# Replacements in an antibody Fv modelled against a CHC2 zinc finger protein

The target was a CHC2 zinc finger domain-containing protein from Mucilaginibacter.

Target sequence: MTILAGVITANFYMSVTSSNLVNLAAKYMILKESRRSLRGQCPFHEDAGESLMISPDKNIFKCFGCGKEGGPAEFKFAIEQLNKA

Starting Fv, numbered sequentially along each chain (H: heavy, L: light; target residues take no prefix): VH: DVQLQESGPSLVKPSQTLSLTCSVTGDSSDFTSWSWIRKFPGNRLEYMGYVVDDEFPQYNPSLKSRISITRDTSKNQYYLDLNSVTTEDTATYYCANNPGEYWGQGTLVTVSA VL: DIVLTQSPATLSVTPGNSVSLSCRASQSVRDFLHWYQQKSHESPRLLIKYVSTLLSGIPSRFSGSGSGTDFTLSINSVETEDFGMYFCQQSYKWPYTFGGGTKLEIK

Backbone model:
């Protein structure tokens, strides 16, 4: 591990621990680091891969598969749609 | 504003590899993924694939191992390679996002001997 | 793959009249259903995303409805610029698929 990698990871870590969206999304999906973002399987559609990305410092997400995007409110709304009969 | 342009050959011989480039300008969004879509004669559209974070492609199973989609973020370019083409691959090829708010103008590729 | 069946295949209409275009999915796509217009020699144009969300710049005479497997695109008071092909597309289950299209033509 380089000092540069450690510094970048520390700033990213602070963004992750303070992100309302990350805390919300972690209840519904497994998140992995991907450069300066988080990545995981989208919970809103039948994702064959890991198409959903989160930017913790900007508090936004986008699924590259199904196109759903937004902040914590949009994520919560999309999760609530899954529970409708 | 975002603009897309497809480029590449308009005529390809059977068994060759079709290679196309999508050039993207005006994109300032944090998350951008571009897809390849083609339209056959007779108005049938096919979603070919996309790539997440330059590493994780999703390819239509109908194309199996013939397709490769890659991104060069330093040039803001996306590449489609379709190998072992046949006349049934004759189509207009588009790059677009999903849902498709932005589309290139499309490029007609004819596969003919 | 999820099959989207559009009907009718061709719809002839006199400008000023209203029409509805149908898209039926072979299994639920929830609200991941989008509508495109494509005129001759042009790229597709997104009209409506997620069933009913009208894109900026699209005239308000366009609207969408439905859920699950049955979806409708409505055009109130068709104008001459509206003639062309209309496609539905699902982004719920990979591979994403398009309907076969409805041709809207002048009567």
């Amino acid at each position: 591990m380089t000092i540069l990698a450690g510094v970048i990871t520390a700033n990213f870590y602070m963004s992750v621990t303070s992100s309302n969206l990350v805390n919300l999304a972690a209840k519904y999906m497994i998140l992995k680091e991907s450069r300066r973002s988080l990545r995981g399987q989208c919970p809103f559609h039948e994702d064959a891969g890991e198409s959903l990305m989160i930017s913790p410092d900007k508090n936004i997400f986008k699924c590259f598969g199904c196109g759903k995007e937004g902040g914590p409110a949009e994520f919560k709304f999309a999760i609530e749609q899954l529970n409708k009969a | 504003d975002v603009q897309l342009q497809e480029s590449g050959p308009s005529l390809v011989k059977p068994s060759q590899t079709l290679s196309l480039t999508c050039s993207v300008t005006g994109d300032s969004s944090d998350f951008t993924s571009w897809s390849w879509i083609r339209k056959f004669p007779g108005n049938r559209l096919e979603y070919m694939g996309y790539v997440v974070d330059d590493e994780f492609p999703q390819y239509n199973p109908s194309l199996k191992s013939r397709i490769s989609i890659t991104r060069d973020t330093s040039k803001n370019q996306y590449y489609l390679d379709l190998n072992s083409v046949t006349t049934e691959d004759t189509a207009t090829y588009y790059c677009a996002n999903n849902p498709g708010e932005y589309w290139g103008q499309g490029t007609l590729v004819t596969v003919s001997a | 793959d999820i099959v989207l069946t559009q009907s009718p295949a061709t719809l002839s209409v006199t400008p000023g009249n209203s029409v509805s275009l149908s898209c039926r999915a072979s299994q639920s796509v929830r609200d991941f259903l989008h509508w495109y217009q494509q005129k001759s020699h042009e790229s597709p144009r997104l009209l409506i995303k997620y069933v009913s969300t009208l894109l900026s710049g699209i005239p308000s005479r366009f609207s969408g409805s439905g859920s699950g497997t049955d979806f409708t695109l409505s055009i109130n008071s068709v104008e001459t610029e509206d003639f062309g092909m209309y496609f539905c597309q699902q982004s719920y289950k990979w591979p994403y698929t398009f309907g076969g299209g409805t041709k809207l033509e002048i009567k």

All structures and binding outcomes were predicted from modelled interfaces rather than measured.

## Heavy-chain loops and light-chain CDR1 and CDR3

The mutant with H:F31->E/H:N98->E was predicted to fall far short of the template, the best design so far, which here was the starting Fv. H:F31 had packed against target residues including M53, I60, F61 and F64, and H:N98 had hydrogen-bonded to the G65 backbone. No reliable pose emerged, perhaps because carboxylates suit neither a largely hydrophobic patch nor a close approach to backbone.

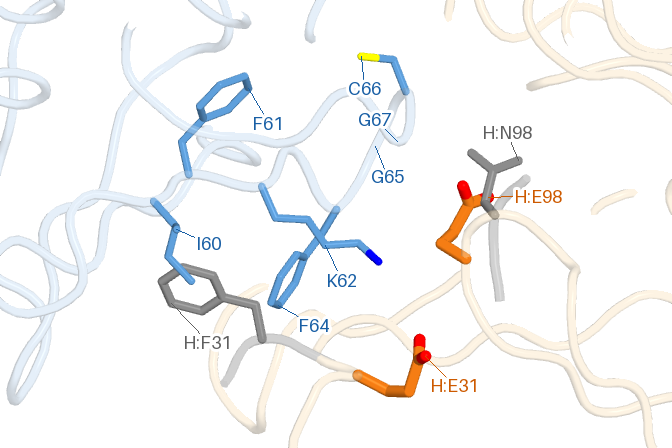
H:F31->E/H:N98->E overlaid on the template's pose near I60, F61, F64 and G65, with old side chains gray, new ones orange and target residues blue. Only one of the repeated predictions is pictured each time, with dashes for its possible hydrogen bonds; the text goes by what most predictions agree on, which may be fewer bonds.

The L:D31->A/L:Y92->F mutant was computed to bind less strongly than the template. L:F92 kept the tyrosine's packing on H45 and E46 and its backbone hydrogen bond to E46. L:A31 lost a marginal contact with K68, so a weaker charge attraction may have contributed.

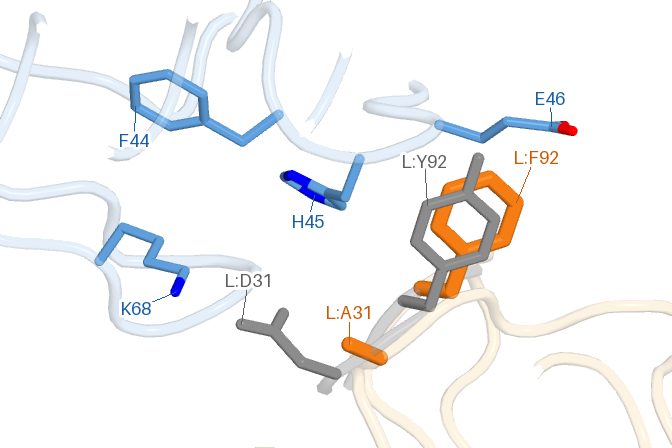
L:Y92->F and L:D31->A near H45, E46 and K68.

Relative to the template, H:T32->L/L:D31->A was predicted to disfavor complex formation strongly. The original residues had only grazed F64 and K68, respectively, yet the mutant could not be placed with confidence. Since the previous mutant had kept its pose with L:A31, the bulkier H:L32 was the likelier cause.

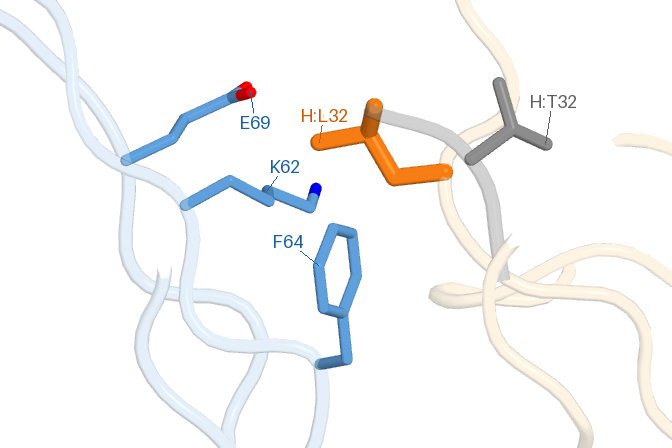
H:T32->L near K62, F64 and E69.

H:D30->E/H:P99->D was flagged as probably looser than the template. H:E30 kept the salt bridge to K58 but stopped packing on K58 and I60. H:D99 formed a salt bridge with K62, whereas the proline had brushed C66 and G67. The light chain gained contacts with Q81 and G67, but H:D53 released S34 and M53, and H:N98 released G65, suggesting an unhelpful shift of the loops.

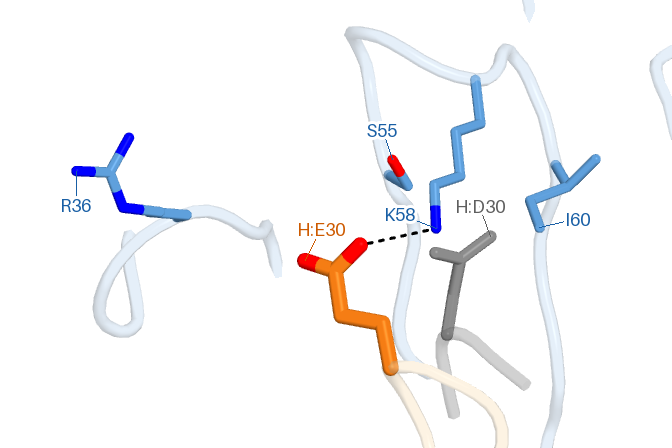
H:D30->E near S55, K58 and I60.

The predicted affinity of the H:S33->L/L:F32->Y mutant was far lower than the template's. H:S33 had rested on F64, and L:F32 on F44, H45, C66 and K68. Both replacements added bulk at existing contacts, which may explain why no dependable pose was found.

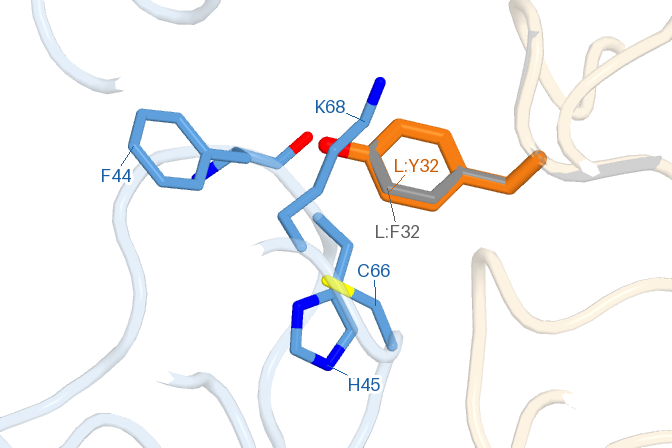
L:F32->Y overlaid on the template's pose near F44, H45, C66 and K68.

The binder with H:F31->L/L:Y92->A was predicted to underperform the template by a wide margin, and its pose was uncertain. It had lost one aromatic ring from the M53/I60/F61 patch and another from H45 and E46. Either loss could have weakened the packing.

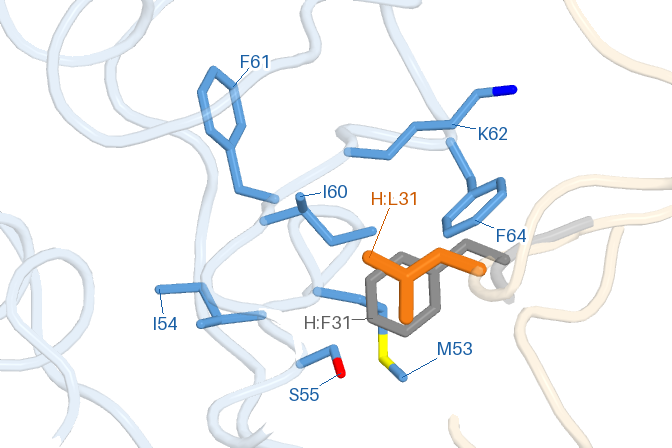
H:F31->L near M53, I60, F61 and F64.

## Heavy-chain CDR2 and the contacts around G65 and C66

The H:V52->F/H:F56->Y mutant was computed to bind far less strongly than the template. H:V52 had fitted against S51, M53 and F64, while H:F56 had lain on R39. No convincing pose was obtained, possibly because a phenyl ring overfilled the valine's site.

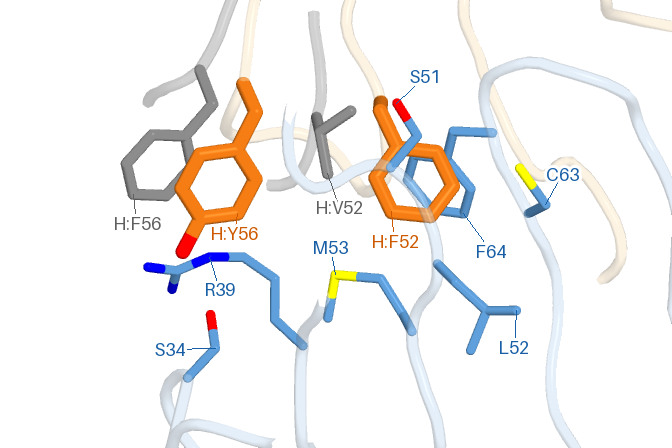
H:V52->F/H:F56->Y overlaid on the template's pose near R39, S51, M53 and F64.

In the predictions, H:D53->W/H:N98->Y worked heavily against complex formation relative to the template, leaving no reliable pose. H:D53 had hydrogen-bonded to S34 and packed on M53, and H:N98 had bonded to the G65 backbone. Large rings may not have fitted where these compact polar residues sat.

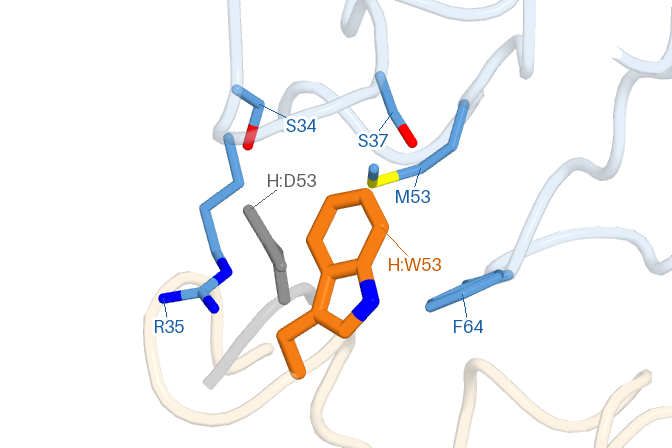
H:D53->W overlaid on the template's pose near S34, R35 and M53.

H:F56->Y/L:S91->T came out as probably tighter than the template in the model, and became the new template. H:Y56 still packed on R39 and added a hydrogen bond to it. L:T91 kept the serine's packing and backbone hydrogen bond at C66, its extra methyl perhaps improving the fit, although L:Y96 lost its bond to G65. The tolerance of H:Y56 here implicated H:F52 in the earlier loss of pose.

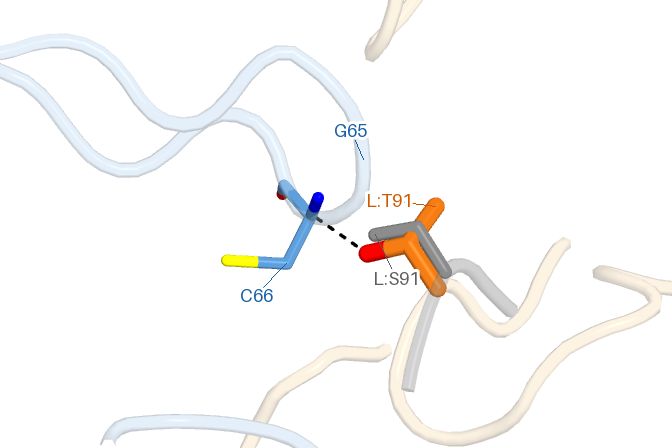
L:S91->T beside G65 and C66.

The H:T32->N/H:Y56->F mutant had about the same predicted affinity as the template, which was retained. H:N32 grazed K62 as well as F64, and H:F56 packed on R39 without the hydrogen bond. Elsewhere, H:Q58 gained contact with A48 and H:E55 lost a salt bridge to R35. The tyrosine hydroxyl thus appeared dispensable, unless the other changes compensated.

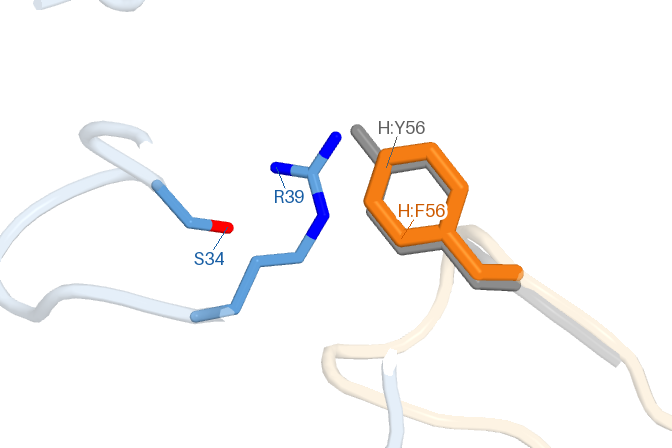
H:Y56->F near S34 and R39.

The binder with H:T32->A/H:D53->S was predicted to outbind the template and replaced it. H:A32 grazed F64 as the threonine had. In the outgoing template, H:D53 had bonded to S34, packed on R35 and M53, and formed a salt bridge with R35; H:S53 merely brushed S34 and R39. H:Y50 gained packing on S51, but H:D30 left K58, H:F31 left F64, and H:R71 neared the like-charged R35. These contacts did not explain the gain, though smaller side chains may have eased the loops' fit.

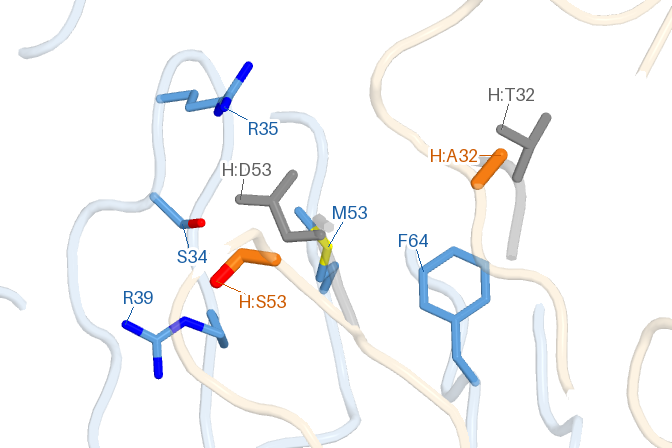
H:D53->S and H:T32->A near S34, R35, M53 and F64.

## The surface around M53 and F64

The H:S33->D/H:Y50->F mutant was computed to bind much more weakly than the template and lacked a trustworthy pose. It placed a charge where H:S33 had packed on F64, and removed the hydroxyl through which H:Y50, lying on S51, F64 and G65, had bonded to S51. Either change was a plausible cause.

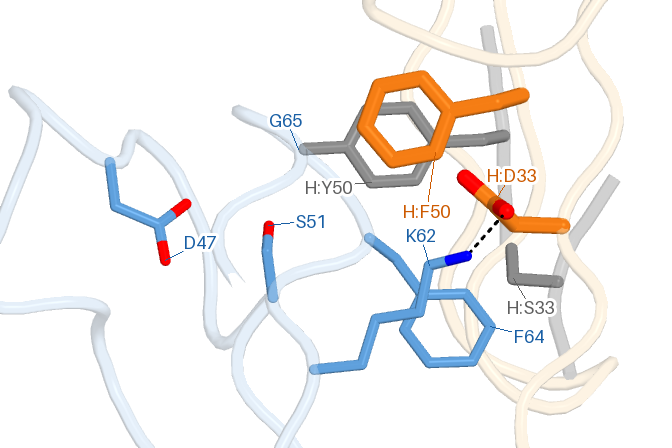
H:Y50->F and H:S33->D near S51, F64 and G65.

Relative to the template, H:D30->E/H:F31->L seemed to disfavor the modelled complex. H:E30 packed on K58, whereas the aspartate had only skimmed R35. H:L31 kept all the phenylalanine's partners and added F64, so the contacts did not account for the decline. Leucine may have covered the patch less well than a flat ring, but its effect was not isolated.

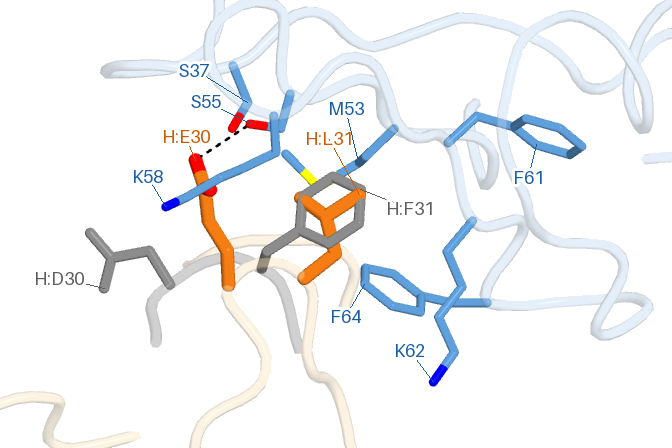
H:F31->L and H:D30->E near M53, K58, F61 and F64.

H:A32->I/H:V52->H was flagged as probably much looser than the template. H:I32 made no lasting target contact, while H:H52 kept M53 and F64 but lost S51, as did the packing of H:Y50. New hydrogen bonds from H:S33 and L:Y96 to the F64 and G65 backbones did not make up the difference. As with H:L32 and H:F52, added bulk may have disturbed the fit.

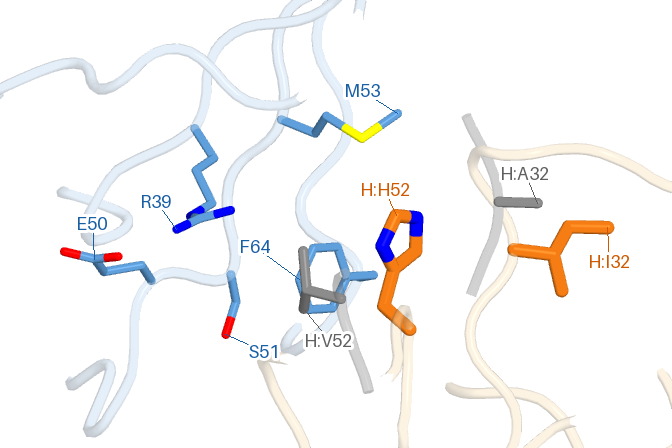
H:V52->H and H:A32->I near S51, M53 and F64.

## The interface rim

On this template, the predicted affinity of the H:D30->E/H:P99->D mutant was far lower, and no pose was well supported. H:D30 had only grazed R35, and H:P99 C66 and G67, so lost contacts explained little. Removing the proline may have loosened heavy-chain CDR3.

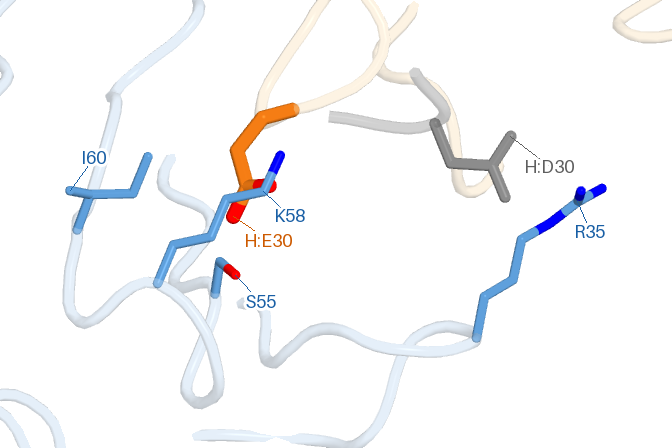
H:D30->E overlaid on the template's pose near R35, K58 and I60.

The binder with H:D54->S/L:Y92->F was predicted to roughly match the template, which was kept. H:S54 gave up the salt bridge to R35, but H:R71 also moved away from that arginine, so lost attraction and relieved repulsion may have cancelled. L:F92 again preserved the contacts with H45 and E46, pointing tentatively to L:A31 as the cost in their earlier pairing.

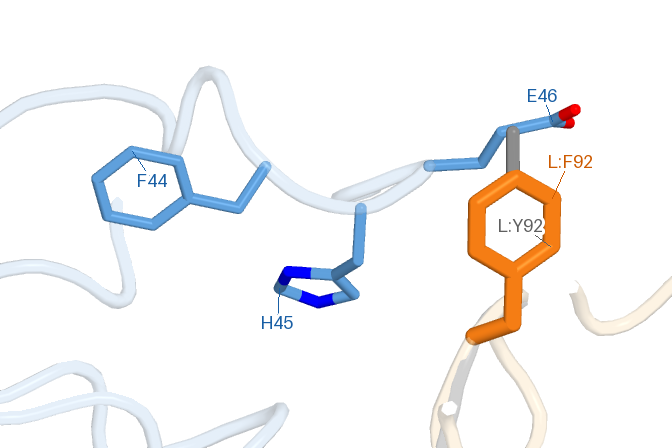
L:Y92->F near F44, H45 and E46.

## What the predictions favored

The best design carried H:T32->A/H:D53->S/H:F56->Y/L:S91->T. It had a confidently modelled interface and was predicted to bind far better than the starting Fv.

Final sequence: VH: DVQLQESGPSLVKPSQTLSLTCSVTGDSSDFASWSWIRKFPGNRLEYMGYVVSDEYPQYNPSLKSRISITRDTSKNQYYLDLNSVTTEDTATYYCANNPGEYWGQGTLVTVSA VL: DIVLTQSPATLSVTPGNSVSLSCRASQSVRDFLHWYQQKSHESPRLLIKYVSTLLSGIPSRFSGSGSGTDFTLSINSVETEDFGMYFCQQTYKWPYTFGGGTKLEIK

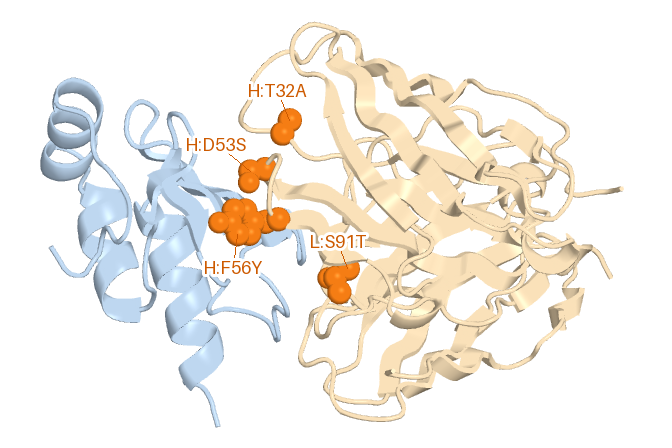
The final complex, with the target pale blue, the binder pale orange and side chains that differ from the start as orange spheres.

Because replacements were paired, preferences at single positions remained inferences. The predictions favored an aromatic H:F31 on the M53/I60/F61 patch, with compact H:S33 and H:V52 and the hydrogen-bonding H:Y50 around S51 and F64. Alanine at H:32 and serine at H:53 were favored together, and either phenylalanine or tyrosine at H:56 served against R39.

On the light-chain side, the favored design kept L:F32 against F44, H45, C66 and K68, a ring at L:92 on H45 and E46, and the L:K93 salt bridge to E46. L:W94 covered A48 and L:Y96 bonded to H45. Neutral polar side chains at H:N98, L:Y50 and L:T91 bonded to the backbone from G65 to K68.

The predictions disfavored mutants with bulky residues at H:32, H:33, H:52, H:53 or H:98, or with new carboxylates at H:31, H:33, H:98 or H:99. Those carrying H:E30 or L:A31 also fared worse. Overall, they favored aromatic packing and backbone hydrogen bonds, with small residues where the loops approached the target closely.